Minibinder variants against an HPr domain-containing protein from Bacillaceae

The binder covers a surface of helices and adjoining loops on an HPr domain-containing protein from Bacillaceae, where exposed methionines and leucines lie among polar and basic residues. The binder itself is a helical miniprotein of 72 residues. All structures and binding effects here are computed, not measured, and may be mistaken.

Target sequence: MTYKETVLITRKVTMSFIMDFVTSANLFSSYIIIEVDGKKLNAKSLLSMGRLNGHFGPMTIIATGLDSEEVLEQLKKHCMVVQRRSV

Starting binder: FERLKDIDPEEVKAFIRQDPEGFKAFVEREYKEELGKALREGDEEAADFIRFWYRLLMETYEEAMAEIEREQ

Co-folded model of the target and the binder:
Amino acid sequence: MTYKETVLITRKVTMSFIMDFVTSANLFSSYIIIEVDGKKLNAKSLLSMGRLNGHFGPMTIIATGLDSEEVLEQLKKHCMVVQRRSV
Amino acid sequence: FERLKDIDPEEVKAFIRQDPEGFKAFVEREYKEELGKALREGDEEAADFIRFWYRLLMETYEEAMAEIEREQ
């Protein structure tokens, strides 16, 4: 089952966000791709995801697997909640 | 690659301090896999990014380890 969703990143992606995101992605069995600026990134790889540092704008999350719906729900929360924890 | 210059090394060091050996092992393994993939695809831009990013992460790791030793 494949789930795909685009989120709008309105606050600059930080290295802390990337590391948390990659850690979360590695908890799931689904295959997870991040698309930004026409590039495809491996959501489970810190070296792949490093390109997101400092990004804002559209980001598409694509998950394929049995837990792919939950992947989208959980990873979307990272995109929306990170700024609330910076206090 | 100008966005990489905005990285706050304190964020990376805090992550490294949680498990320095684990961080190093993870990054070293990924380097082999991701660089190999980029070279097989002929994507020189990706290969350059991966080399630069790897070097930055490892330099930050060494700084974190030196700081830990000075604190001891």

At the start, binder Glu30 in helix 3 hydrogen-bonds to target Ser45 and the backbone of Leu46 and Leu47. Binder Phe49, Trp53 and Leu57 in helix 4 cover the neighbouring surface, while binder Phe15 rests on target Met19. Each mutant is made from the parent, meaning the best design so far, and compared with it.

1. The Val12Leu and Glu34Gln mutant is predicted to bind more weakly than the parent. In the parent, binder Val12 grazes target Met15 and Met19, and binder Glu34 lies against target Ser45. The mutant cannot be placed reliably on the target, so contacts cannot explain the loss. Neither replacement is kept.

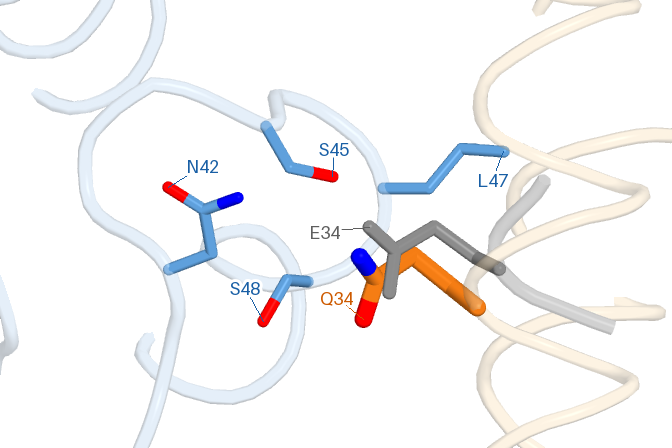
Glu34Gln near target Asn42, Ser45, Leu47 and Ser48, with the old side chain gray, the new one orange and target residues blue. Throughout, dashed lines are the polar contacts of just the one model drawn; only those that persist from model to model count as bonds in the text.

2. With Tyr31Leu and Phe49Tyr in place, predicted engagement of the target is worse. The parent's Tyr31 rests on target Leu47, and its Phe49 on target Gly50 and Arg51. Modelling gives no dependable arrangement for the mutant, and neither replacement can be blamed alone. The parent stays.

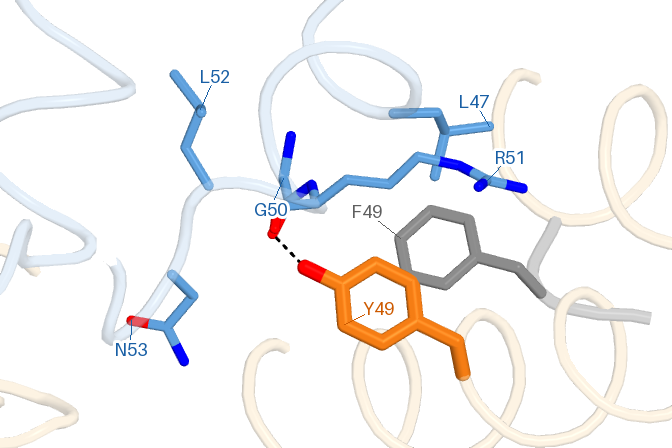
Phe49Tyr near target Leu47, Gly50, Arg51 and Asn53.

3. Ile7Tyr makes the binder more potent in the prediction. This loop position trades contact with target Asn53 for Met15, while binder Asp6 gains a salt bridge to target Lys12 and touches Gly54. Aromatic rings pair well with methionine, which may help seat the loop. Tyr7 is carried forward.

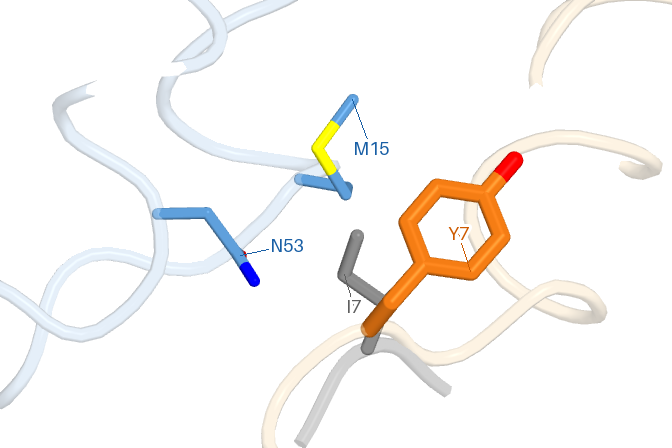
Ile7Tyr with target Met15 and Asn53.

4. Against the parent, the Trp53Phe mutant is expected to bind tighter. Both rings touch target Met15, Leu47 and Gly50, but phenylalanine lies against Leu46 in place of Asn53. The smaller ring probably fits this hydrophobic patch better. Phe53 is kept, although binder Asp6 leaves target Gly54 and binder Glu45 loses a salt bridge to target Lys39.

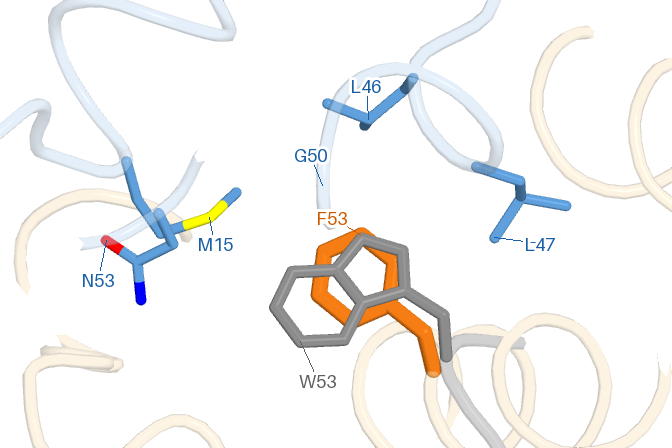
Trp53Phe among target Met15, Leu46, Leu47, Gly50 and Asn53.

5. With Glu2His and Val12Tyr, the modelled binder engages the target less well. Position 2 makes no lasting contact either way. Binder Val12 touches target Met15 and Met19, whereas tyrosine reaches only Met15, and binder Tyr7, Glu11 and Phe23 lose contacts. Crowding by the ring is plausible, but its effect is not isolated. Both are dropped.

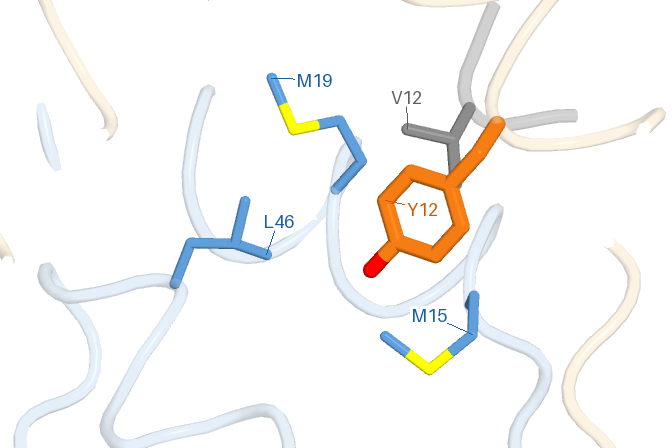
Val12Tyr beside target Met15, Met19 and Leu46.

6. Leu57Phe leaves predicted potency about unchanged. Either side chain rests on target Leu46. New contacts from binder Asp6, Tyr7 and Phe15 come with the loss of binder Phe23's contact with target Leu46, so the added bulk seems to bring no net benefit. Leu57 stays.

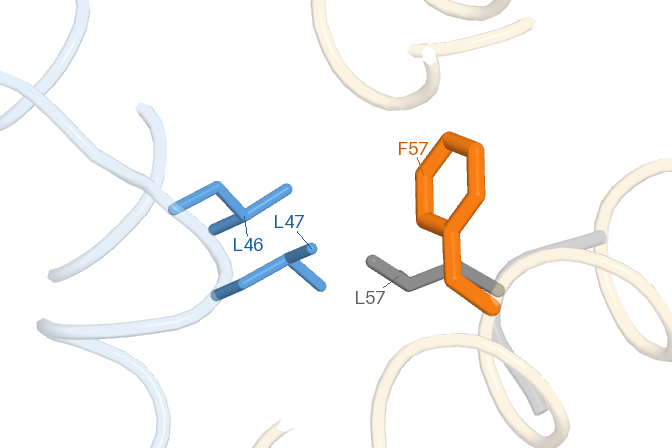
Leu57Phe beside target Leu46 and Leu47.

7. The Lys37Gln and Phe49Met mutant is computed to bind far more weakly than the parent. Binder Lys37 only brushes target Asn42, and glutamine has no steady partner. At binder position 49, methionine keeps target Arg51 but loses Gly50. Removing a flat ring from the glycine's exposed backbone may be costly, though the replacements are not tested separately. Neither is kept.

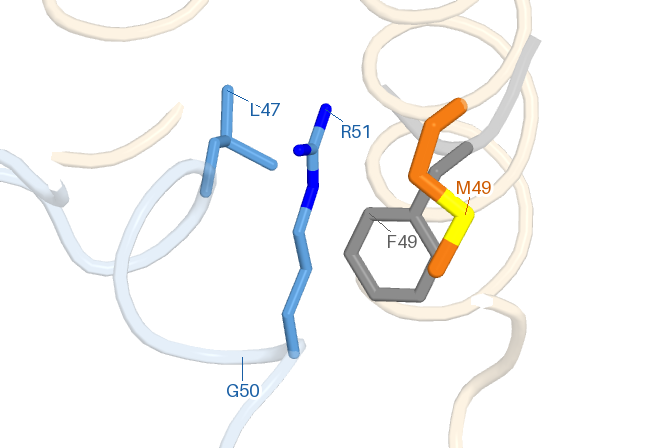
Phe49Met near target Leu47, Gly50 and Arg51.

8. With Phe15Ile in place, predicted engagement falls below the parent's. Isoleucine still touches target Met19, but binder Val12 no longer does, and gains at binder Asp6, Tyr7 and Glu11 do not compensate. The broad ring probably covers the methionine better than a branched chain. Phe15 stays.

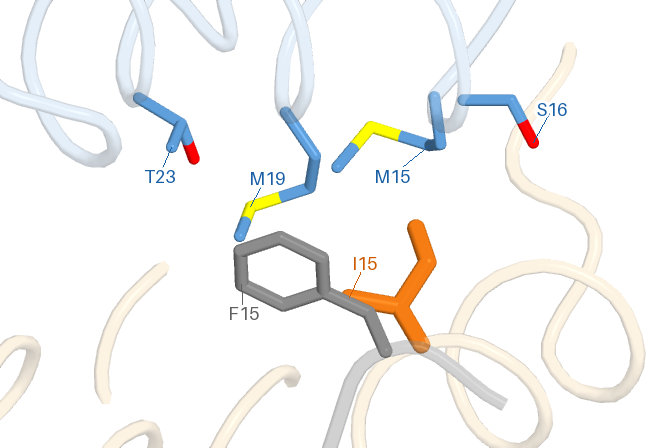
Phe15Ile near target Met15, Ser16, Met19 and Thr23.

9. Ile50Gly renders the binder far less potent in the model. Either residue only skims target Leu47, and binder Phe15 even gains contact with target Asp20, so the interface does not explain the drop. Glycine may destabilize helix 4 or leave a cavity in the binder. Ile50 stays.

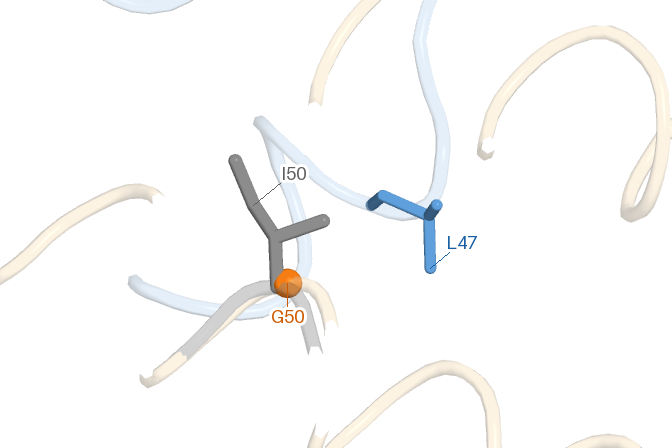
Ile50Gly beside target Leu47.

10. Relative to the parent, the Tyr7Leu mutant is predicted to bind far more weakly. Leucine still meets target Met15, but binder Glu11, Val12 and Phe23 lose their packing against target Ser16, Met15 and Leu46, respectively. Tyrosine outperforms both leucine and isoleucine, perhaps because it helps position the surrounding interface. Tyr7 stays.

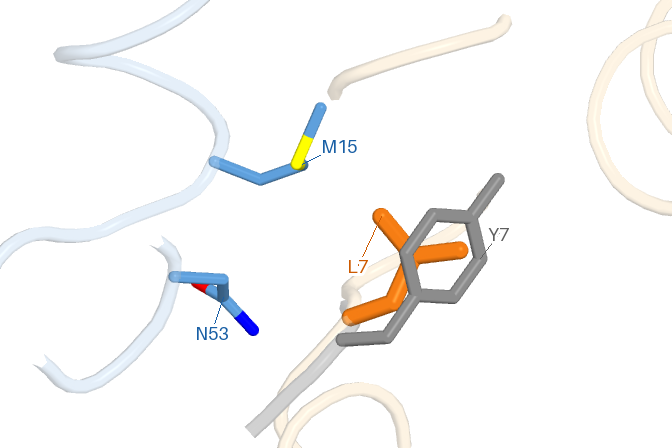
Tyr7Leu with target Met15 and Asn53.

11. With Arg3Phe and Glu30Gln, the target is expected to be engaged better. Binder Phe3 reaches target Asn53, where arginine has no steady contact. Binder Gln30 keeps the hydrogen bond to target Ser45, though here it lacks glutamate's backbone bonds. Binder Asp6 gains contacts with target Asn53 and Gly54, and binder Glu45 forms a salt bridge with target Arg51. The credit cannot be divided, and both replacements are carried forward.

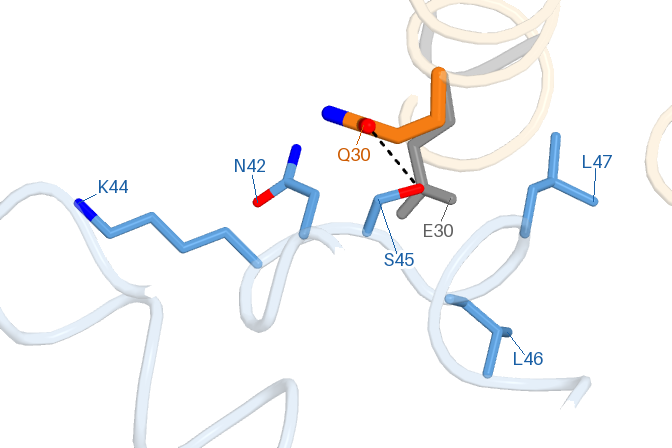
Glu30Gln near target Asn42, Lys44, Ser45, Leu46 and Leu47.

12. Phe26Met raises the binder's predicted potency. The ring touches target Val22, whereas the flexible methionine lies against target Leu46, plausibly enclosing it better. Binder Glu11 gains a hydrogen bond to the backbone of target Ser16, and binder Glu34 meets target Leu47 as binder Tyr31 and Tyr54 leave it. Met26 is kept.

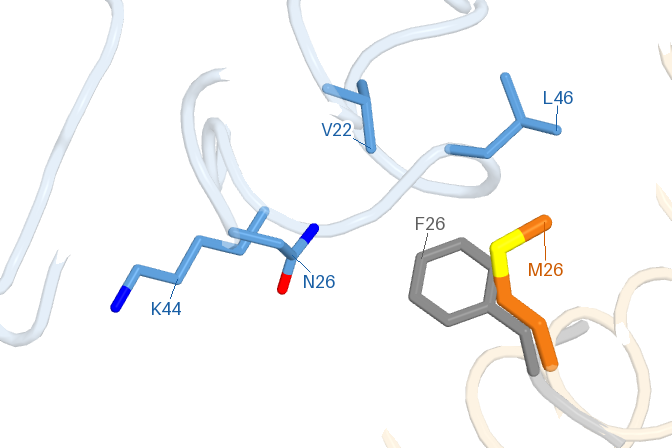
Phe26Met among target Val22, Asn26, Lys44 and Leu46.

13. The Gln30Leu mutant has weaker computed binding than the parent. In this parent, Gln30 hydrogen-bonds to the backbone of target Lys44, Leu46 and Leu47. Leucine occupies the site but cannot make these bonds, probably leaving polar backbone groups unsatisfied. Binder Asp6, Met26 and Glu34 also lose contacts. Gln30 stays.

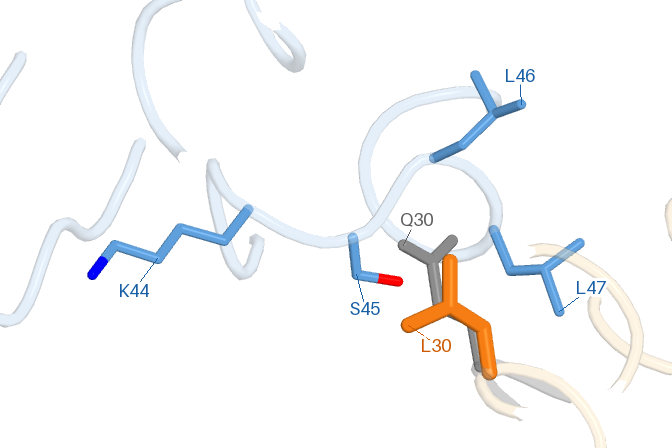
Gln30Leu beside target Lys44, Ser45, Leu46 and Leu47.

14. With Phe53Trp in place, modelled engagement is worse than the parent's. Tryptophan touches the same target residues and adds a hydrogen bond to the backbone of target Leu46. As in mutant 4, phenylalanine does better, suggesting that fit matters more here than the extra bond. Phe53 stays.

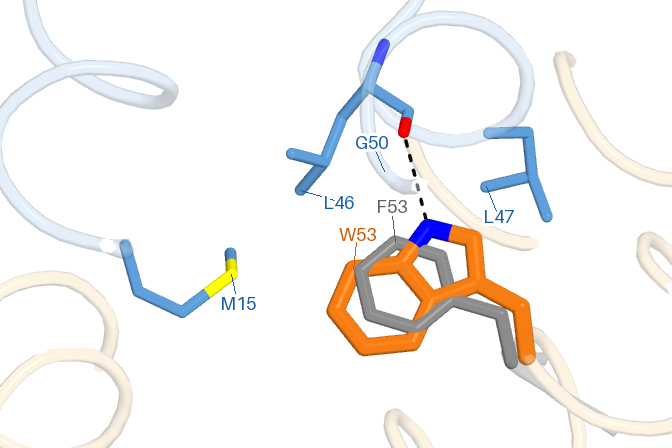
Phe53Trp among target Met15, Leu46, Leu47 and Gly50.

15. Gln30Asn lowers predicted potency. Asparagine retains the backbone hydrogen bond to target Leu46 but loses those to Lys44 and Leu47. It offers the same amide on a chain one carbon shorter, so reach appears to matter as well as polarity. The parent is unchanged.

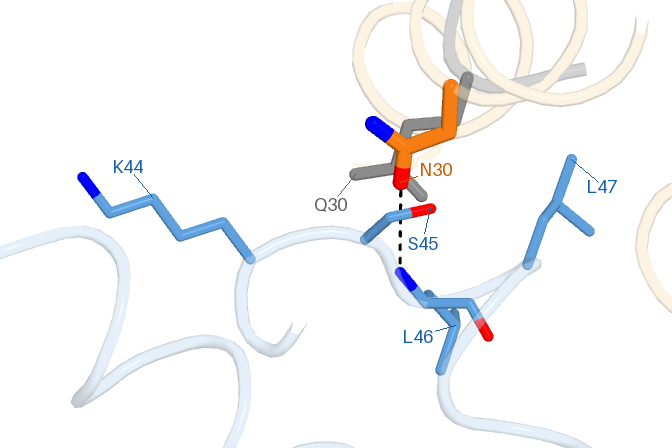
Gln30Asn beside target Lys44, Ser45, Leu46 and Leu47.

16. Compared with the parent, the Glu11Tyr mutant is expected to bind more weakly. Binder Glu11 hydrogen-bonds to the backbone of target Met15 and Ser16. Tyrosine trades these bonds for contact with target Met19 and a hydrogen bond to Asp20, while binder Asp6 and Val12 lose contacts. A carboxylate likely better suits the free backbone NH groups at the start of this target helix. Glu11 stays.

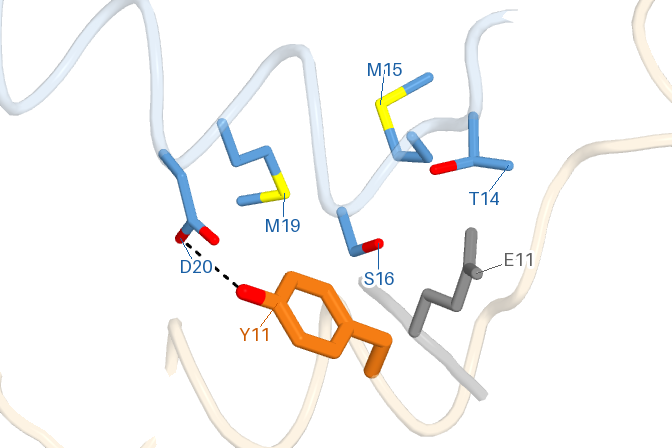
Glu11Tyr near target Met15, Ser16, Met19 and Asp20.

17. With Leu57Val, the target is predicted to be engaged about as well as by the parent. The shorter valine loses steady contact with target Leu46, and other contacts shift, mostly around target Leu46 and Leu47. Together with mutant 6, this suggests a tolerant position. Leu57 stays.

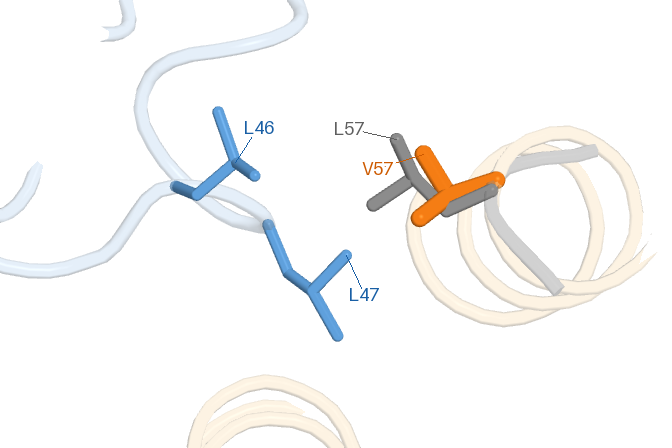
Leu57Val beside target Leu46 and Leu47.

The best design is mutant 12, which carries Arg3Phe, Ile7Tyr, Phe26Met, Glu30Gln and Trp53Phe. It is predicted to bind far better than the start, and its interface is modelled with confidence.

Final binder: FEFLKDYDPEEVKAFIRQDPEGFKAMVERQYKEELGKALREGDEEAADFIRFFYRLLMETYEEAMAEIEREQ

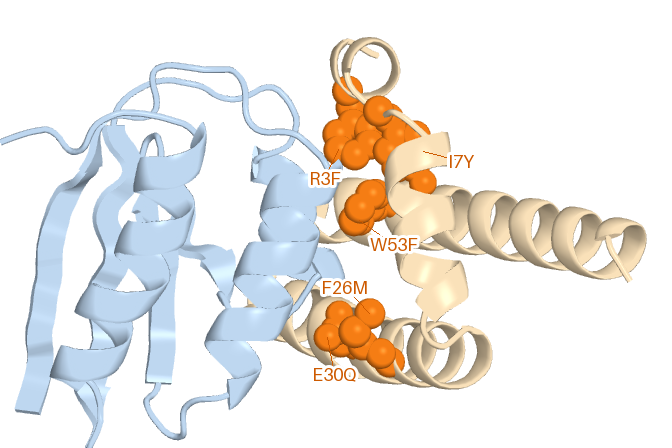
The final complex, with the target pale blue, the binder pale orange and side chains that differ from the start as orange spheres.

The predictions favor close nonpolar cover of target Met15, Met19, Leu46 and Leu47. On the binder, this means aromatic rings at Tyr7 and Phe15, a flexible Met26, and phenylalanine in preference to tryptophan at position 53. A compact Val12, a flat Phe49 over target Gly50 and Phe3 against target Asn53 also appear suitable, though that evidence comes only from paired replacements.

They also favor polar side chains that reach the target's backbone: binder Glu11 at target Met15 and Ser16, and binder Gln30 at target Lys44, Leu46 and Leu47. Binder Asp6 and Glu45 add salt bridges to target Lys12 and Arg51, and binder position 57 accepts smaller or larger hydrophobic residues. The binder choices to avoid, by these predictions, are branched aliphatic chains at 7 or 15, a shorter or nonpolar residue at 30, tyrosine at 11 and glycine at 50.